Nanobody design against Legionella MIP

The target is the FKBP-type peptidyl-prolyl isomerase domain of MIP, an outer membrane protein of Legionella pneumophila. The site takes in a β-strand, the helix beside it and nearby loops. Nothing here has been tested in an assay: the structures and all effects on binding are a model's predictions.

Target sequence: SDTVTVEYTGRLIDGTVFDSTEKTGKPATFQVSQVIPGWTEALQLMPAGSTWEIYVPSGLAYGPRSVGGPIGPNETLIFKIHLISVKKSS

Starting nanobody: EVQLVESGGGLVQPGGSLRLSCAASGRTDGIYLMAWYRQAPGKGRELVAGIIRNILLLYADSVKGRFTISRDNAKNTLYLQMNSLRPEDTAVYYCVAGERDRYDDSSYYLYNARYWGQGTLVTVSS

Computed backbone of the complex, before any changes:
């Protein structure tokens, strides 16, 4: 799958930040096929250089399960994603 | 085929509000993306806000907190509520519909912004 390099912050509806590239100070790299479904769908539309805020319902994230840390069941997740680059596979 | 008709554009002062509407008709049962894009003079088209599968919401960072996208499924109509408008929001706004383009790998879906309305002009000026 394609690989993306991003800067992002993830938070809950109440504002609680559960993950952010600000903690490491470096962009993160992911394979598009291996992120949560809401990311996979948004990233296919994002042009490089853009910054979007996306609201991911639990069905496109972790669903009814709690996944350790601050994310409880049925959580909507809010991500601010800055897409730096896309590296096409092959 | 899907037909998209926008309305609600106009001239508004900075700080004002407008509500754009997009009536969709035709064979809409395959539509996964409904979105607003805009094109300012001399610039390319950019996403303003979108809805995928009626549940995943997307906003350009430049409009978050000021614009709200919504859809009335009974009326088959997409809306964009635009508040706190700024001169840089001046653009032609397009309603866009996209289909999921199914390939052999179910891990990836391509959304085609296949259908575009004719656009409605929004001008934010004193």
């Amino acid at each position: 799958s394609d690989t993306v390099t991003v800067e992002y912050t993830g938070r809950l509806i109440d504002g609680t930040v559960f993950d952010s590239t600000e903690k490491t100070g470096k962009p993160a790299t992911f394979q598009v096929s291996q992120v949560i479904p809401g990311w996979t769908e948004a990233l296919q539309l994002m042009p490089a250089g853009s910054t979007w805020e996306i609201y991911v319902p639990s069905g496109l994230a972790y669903g009814p399960r709690s996944v350790g840390g601050p994310i409880g069941p049925n959580e909507t997740l809010i991500f601010k994603i800055h897409l730096i680059s896309v590296k096409k596979s092959s | 085929e899907v037909q998209l008709v926008e309305s609600g554009g106009g001239l508004v002062q900075p700080g004002g509000s407008l509500r754009l509407s997009c009536a969709a008709s035709g064979r809409t049962d395959g539509i996964y993306l409904m979105a607003w894009y805009r094109q300012a003079p001399g610039k390319g088209r950019e996403l303003v806000a979108g809805i995928i599968r009626n549940i995943l919401l997307l906003y350009a960072d430049s409009v978050k907190g000021r614009f709200t996208i919504s859809r009335d499924n009974a009326k088959n109509t997409l809306y964009l509520q635009m508040n706190s408008l700024r001169p840089e929001d001046t653009a032609v706004y397009y309603c866009v519909a996209g289909e999921r383009d199914r390939y052999d790998d179910s891990s990836y879906y391509l959304y085609n912004a296949r259908y575009w309305g004719q656009g409605t002009l929004v001008t934010v000026s004193s």

Numbering is sequential along each chain, not by an antibody scheme. At the start, the binder's L57 and Y59 in CDR2 and D61 in the framework form backbone hydrogen bonds with target Y55, E53 and T51, respectively. Binder L33, L47, I52, I55, L56 and L58 cover a largely hydrophobic surface that includes target L45, W52, I54, V56 and L60. Salt bridges join binder R53, D61 and K64 to target E41, K80 and E53, respectively, while CDR3 reaches target S33, E41 and Q44.

Trial 1 makes the binder changes L33→R in CDR1 and Y109→T and L110→S in CDR3. The result is predicted to bind more weakly than the start, which remains the running best. R33 only grazes target L45, where leucine sat snugly, and T109 loses the backbone hydrogen bond to target Q44, although S110 makes new bonds to that residue. A charge beside a hydrophobic side chain may be costly, but the changes are not separated.

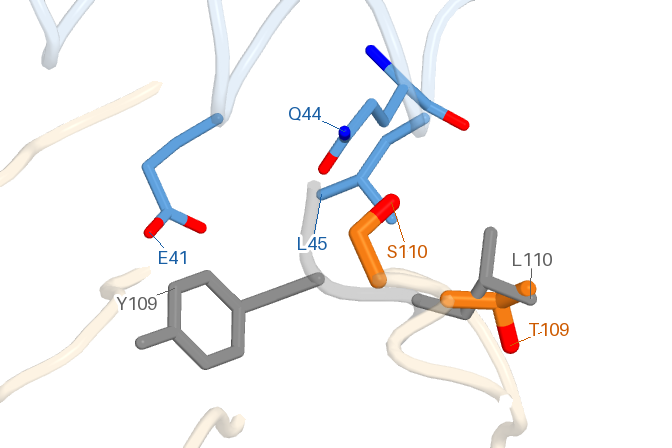
L110→S and Y109→T near target E41, Q44 and L45, with old side chains in gray, new ones in orange and target residues in blue. In every panel, a dashed line is a polar contact in that particular model; the text counts only contacts that most of the models share.

Trial 2 pairs I55→V in CDR2 with A113→G in CDR3. This is expected to enhance affinity, and both changes are carried forward. The shorter valine keeps target P57 but gives up L60, and position 113 has no lasting contact before or after. The contacts do not explain the gain, though glycine might let CDR3 settle more comfortably.

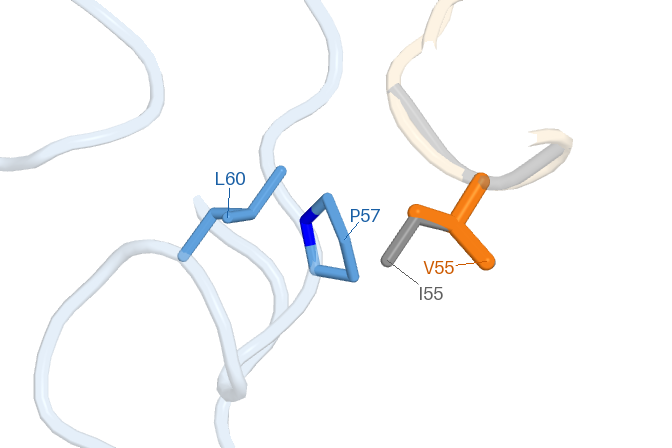
I55→V beside target P57 and L60.

Trial 3, R114→F in CDR3, is predicted to bind slightly more tightly and becomes the running best. Both side chains merely brush target L45, but an uncharged ring plausibly makes a better neighbour for leucine than arginine does. Binder Y108 also trades its contact with target V32 for a backbone hydrogen bond to Q44.

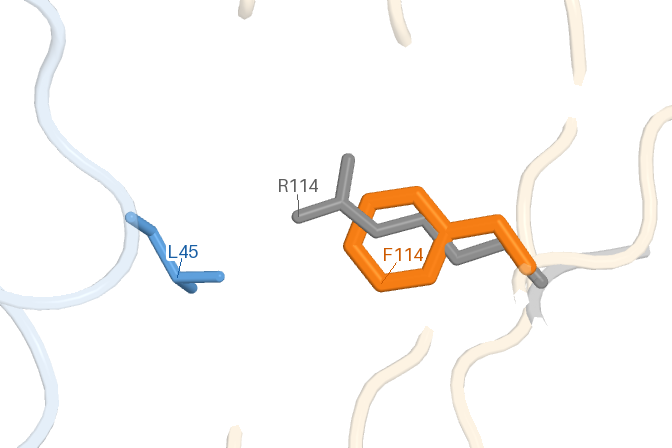
R114→F beside target L45.

Trial 4 tries Y109→G in CDR3. Predicted affinity is about the same, and the change is not kept. The tyrosine lay against target V32 and Q44 and bonded to Q44 through its backbone, whereas glycine bonds to the main chain of Q44 and L45. Backbone contacts may make up for the missing ring.

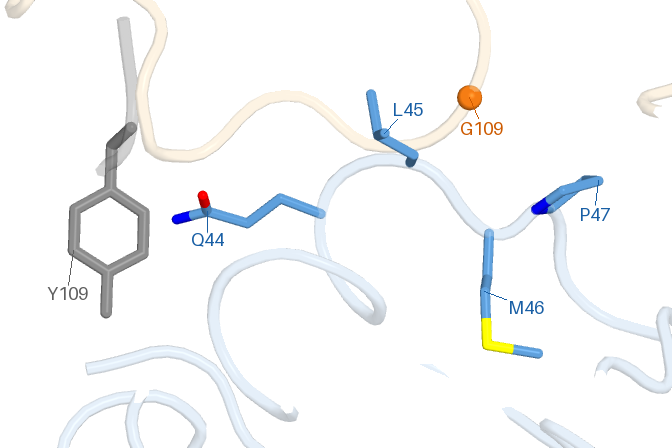
Y109→G near target Q44, L45, M46 and P47, with the old binder overlaid on the new pose.

Trial 5, L110→Y in CDR3, leaves expected affinity essentially unchanged, so the running best stands. Leucine only skimmed target Q44, while tyrosine hydrogen-bonds to target D2 and K88 and leans on the lysine. Elsewhere, binder I52 loses target L45. Surface hydrogen bonds compete with water, which may be why the new ones bring no net benefit.

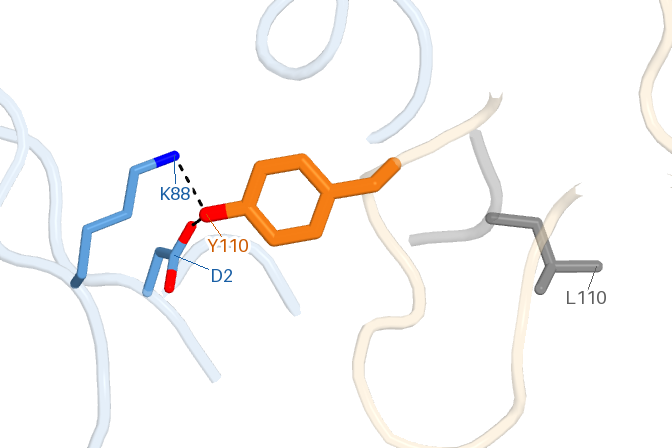
L110→Y with target D2 and K88.

Trial 6 combines Y59→F in CDR2 with Y109→G. The design is predicted to bind about as tightly as the running best, and neither change is retained. F59 preserves the backbone bond to target E53 and the contact with Y55, suggesting that the hydroxyl matters little. G109 gives up target V32 and Q44 for a main-chain bond with L45.

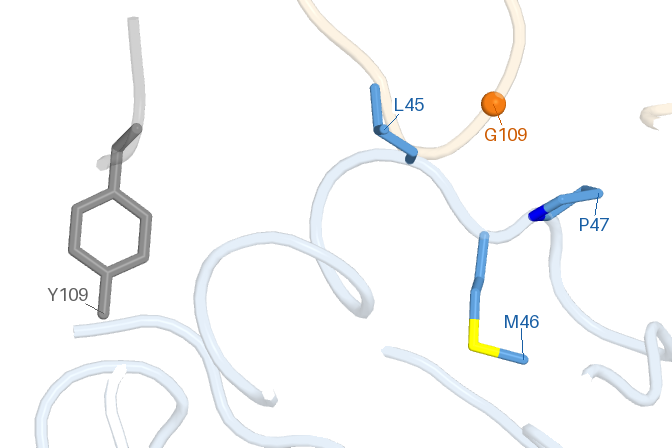
Y109→G near target L45, M46 and P47, with the old binder superimposed on the new pose.

Trial 7 introduces N112→T in CDR3, which is expected to enhance affinity slightly and is kept. Neither residue makes steady contact with the target, so the effect is presumably indirect. Binder F114 now rests against target L45 as I52 leaves it, and binder L56 picks up target P57.

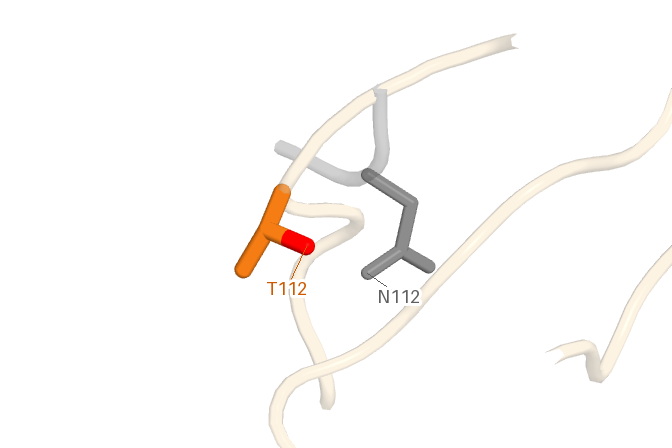
N112→T, with no target residue near enough to draw.

Trial 8 makes R53→N in CDR2 and R102→Y in CDR3. Predicted binding hardly moves, and both are set aside. R53, which began in a salt bridge, by now only brushes target E41 and L60, so there is probably little to lose when asparagine falls out of contact. Position 102 does not engage the target in either form.

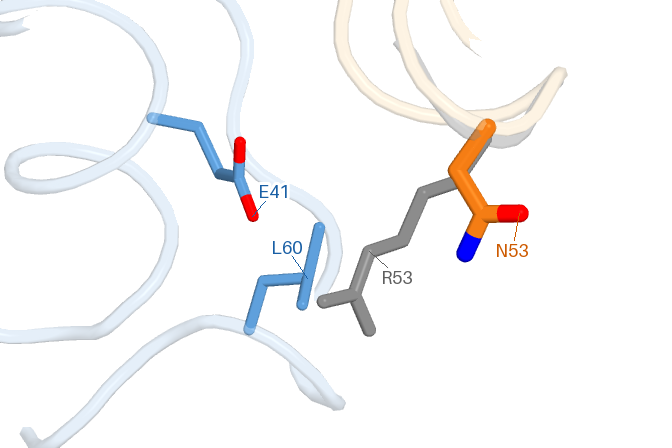
R53→N near target E41 and L60.

Trial 9 couples R53→N with S107→G in CDR3. Affinity is expected to stay level, and the running best is unchanged. N53 again makes no lasting contact, and glycine drops the serine's faint touch on target T40. Binder Y32 gains a hydrogen bond to target E41, as in trial 8, which may offset these small losses.

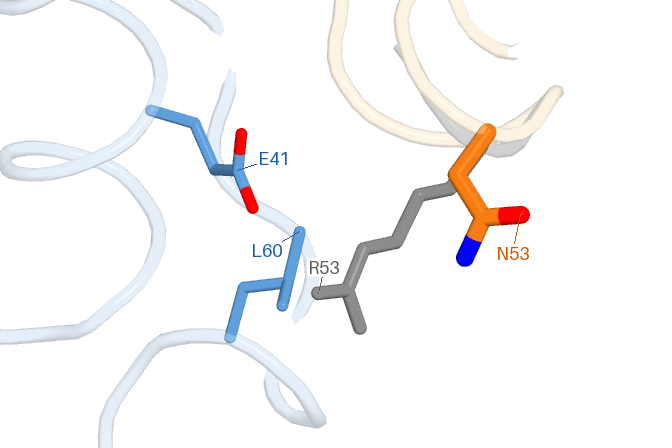
R53→N, drawn with target E41 and L60.

Trial 10 puts L57→K and Y59→K into CDR2. The pair is expected to reduce affinity and is discarded. Both lysines keep the backbone bonds to the target strand and still lie against target Y55, but flexible, charged chains probably cover that ring less well than leucine and tyrosine. Binder L56 and F114 also lose target P57 and L45, respectively.

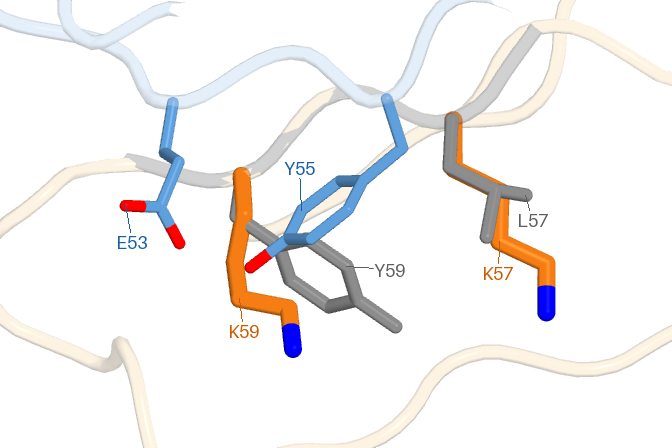
L57→K and Y59→K with target E53 and Y55.

Trial 11, L57→M with S107→N, is predicted to bind more weakly, and neither change is kept. Methionine retains both the backbone bond and the contact with target Y55, while N107 reaches target S33. The contacts offer no clear cause. A preference for leucine over more flexible chains at 57 would fit this trial and the previous one, but neither isolates it.

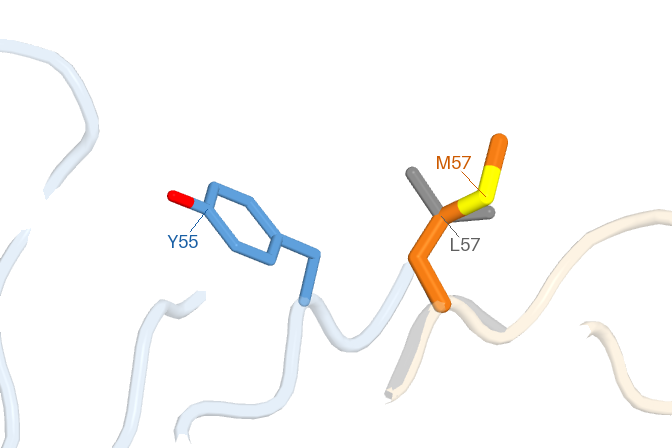
L57→M beside target Y55.

Trial 12 brings together R53→N, L110→Y and G113→I. The combination is expected to reduce affinity and is dropped. N53 loses the arginine's light contacts, Y110 skims target Q44 as leucine did, and I113 has no steady partner. The first two changes appeared in neutral trials, so suspicion falls on I113, whose branched side chain could strain the loop. That fits trial 2 but remains an inference.

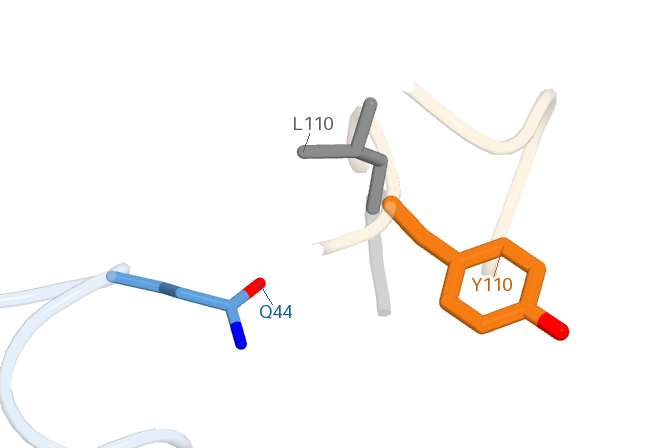
L110→Y near target Q44.

Trial 13 makes I52→W and L57→P in CDR2, along with Y109→T. The design is predicted to bind far more weakly and is not kept. The original residues met target E41, Y55 and Q44, respectively, but the variant cannot be placed reliably on the target, so its contacts are unknown. Proline lacks the amide hydrogen used in strand pairing and tryptophan could crowd the helix, making either a plausible cause.

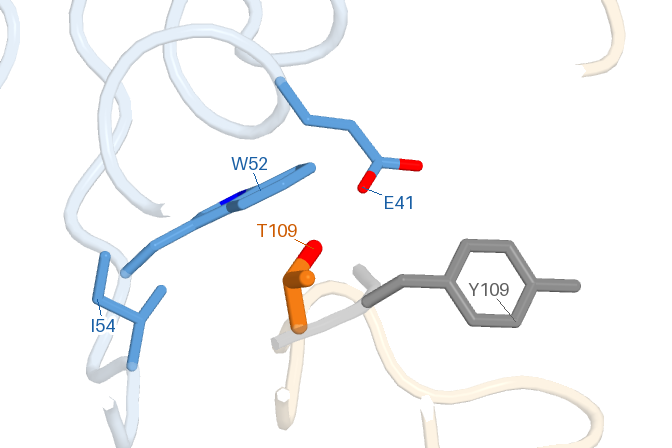
Y109→T with target E41, W52 and I54, the old binder overlaid on the new pose.

Trial 14 combines I52→T in CDR2 with D104→P and L110→Y in CDR3. It is predicted to bind slightly more tightly, and all three join the running best. The smaller threonine only grazes target E41, while binder Y32 now lies against that glutamate and hydrogen-bonds to it. Binder N54 takes over target L60 from L56, and V55 and L56 let go of target P57. Neither P104 nor Y110 holds a steady contact. More polar surroundings for E41 or a stiffer CDR3 could help, but no single change can be credited.

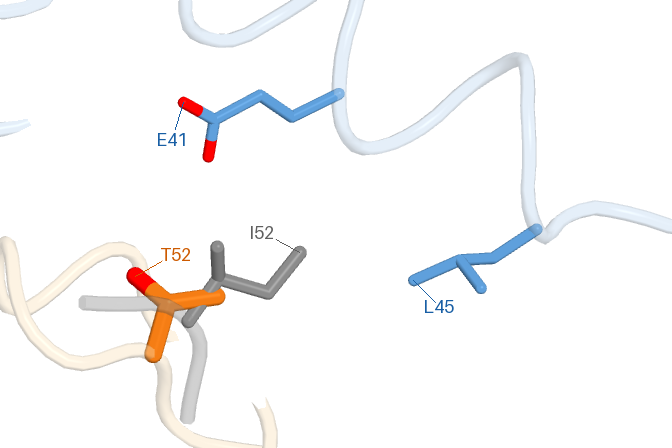
I52→T near target E41 and L45.

Trial 15 alters each CDR, with Y32→V, L56→R and R100→Y. This is expected to reduce affinity sharply, and the running best stands. The variant has no trustworthy modelled placement. Beforehand, Y32 hydrogen-bonded to target E41, R100 formed a salt bridge with it, and L56 nestled among target G38, E41 and V56. Removing the glutamate's polar partners while putting a long, charged chain into that niche probably disrupts the fit.

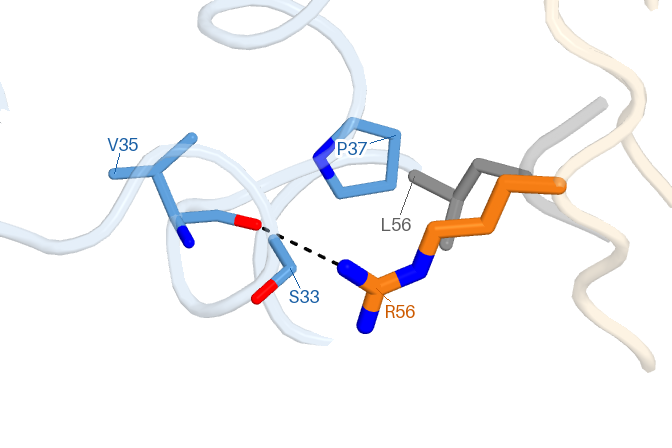
L56→R with target S33, V35 and P37, the old binder superimposed on the new pose.

Trial 16 applies Y109→G to the current running best. Predicted affinity is much the same, so tyrosine stays. Glycine keeps the backbone hydrogen bond to target Q44, again suggesting that this position works mainly through its main chain.

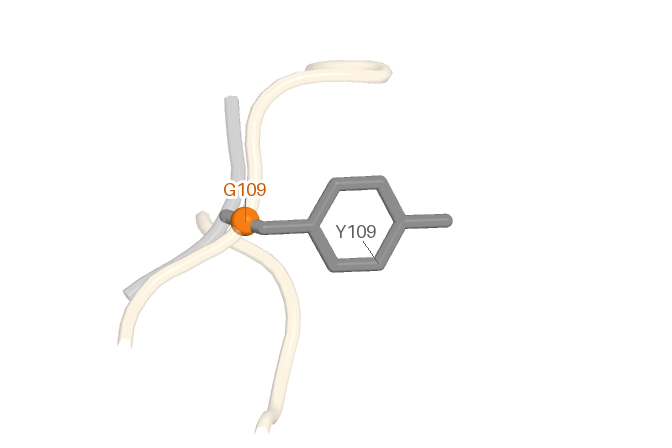
Y109→G, with no target residue close enough to show.

Trial 17 places L57→W and L58→I in CDR2. The variant is predicted to bind far more weakly and is discarded. No dependable arrangement of the complex emerges. L57 had paired with target Y55, and L58 had fitted against target W52 and I54. A bulky indole, or branching next to the backbone, might upset this close fit, though the two effects cannot be told apart.

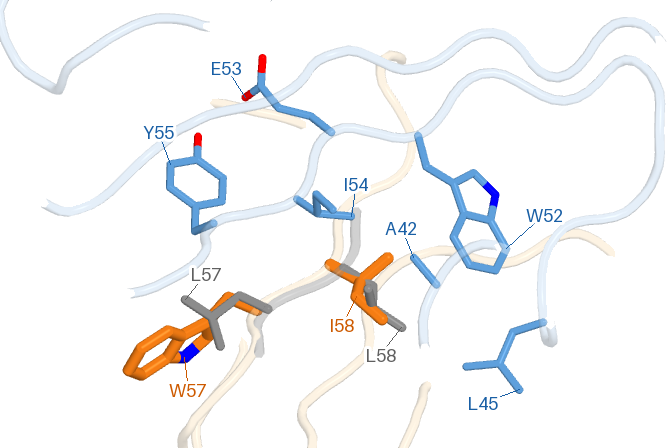
L57→W and L58→I with target A42, L45, W52, E53, I54 and Y55.

The best design overall comes from trial 14 and carries I52→T, I55→V, D104→P, L110→Y, N112→T, A113→G and R114→F. It is predicted to bind far more tightly than the start, and its interface is modelled with confidence.

Final nanobody: EVQLVESGGGLVQPGGSLRLSCAASGRTDGIYLMAWYRQAPGKGRELVAGITRNVLLLYADSVKGRFTISRDNAKNTLYLQMNSLRPEDTAVYYCVAGERDRYPDSSYYYYTGFYWGQGTLVTVSS

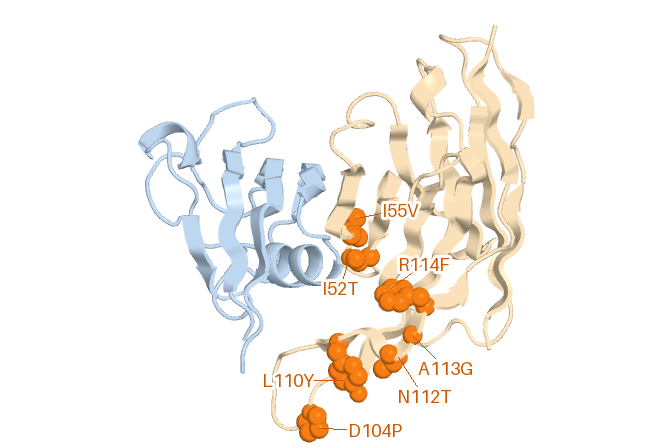
The final complex, with the target in pale blue, the binder in pale orange and side chains that differ from the start as orange spheres.

The predictions favor a binder that pairs its backbone with the target strand through L57, Y59 and D61, flanked by salt bridges from D61 and K64 to target K80 and E53. Leucines suit binder positions 56 to 58, and an aromatic ring suits 59. Target W52 is covered by binder L47 and L58, and target L45 by the hydrophobic side chains of binder L33, Y111 and F114. Target E41 takes polar partners, here binder Y32 and R100.

The predicted gains come from changes around this core, often at positions with little direct contact. Glycine appears to suit binder position 113, while the side chains at 53 and 109 seem dispensable. Judging from combined changes, the things to avoid are positive charge at 33, 56, 57 or 59, replacing the leucines at 57 and 58, bulk at 52 or 113, and stripping target E41 of its polar partners.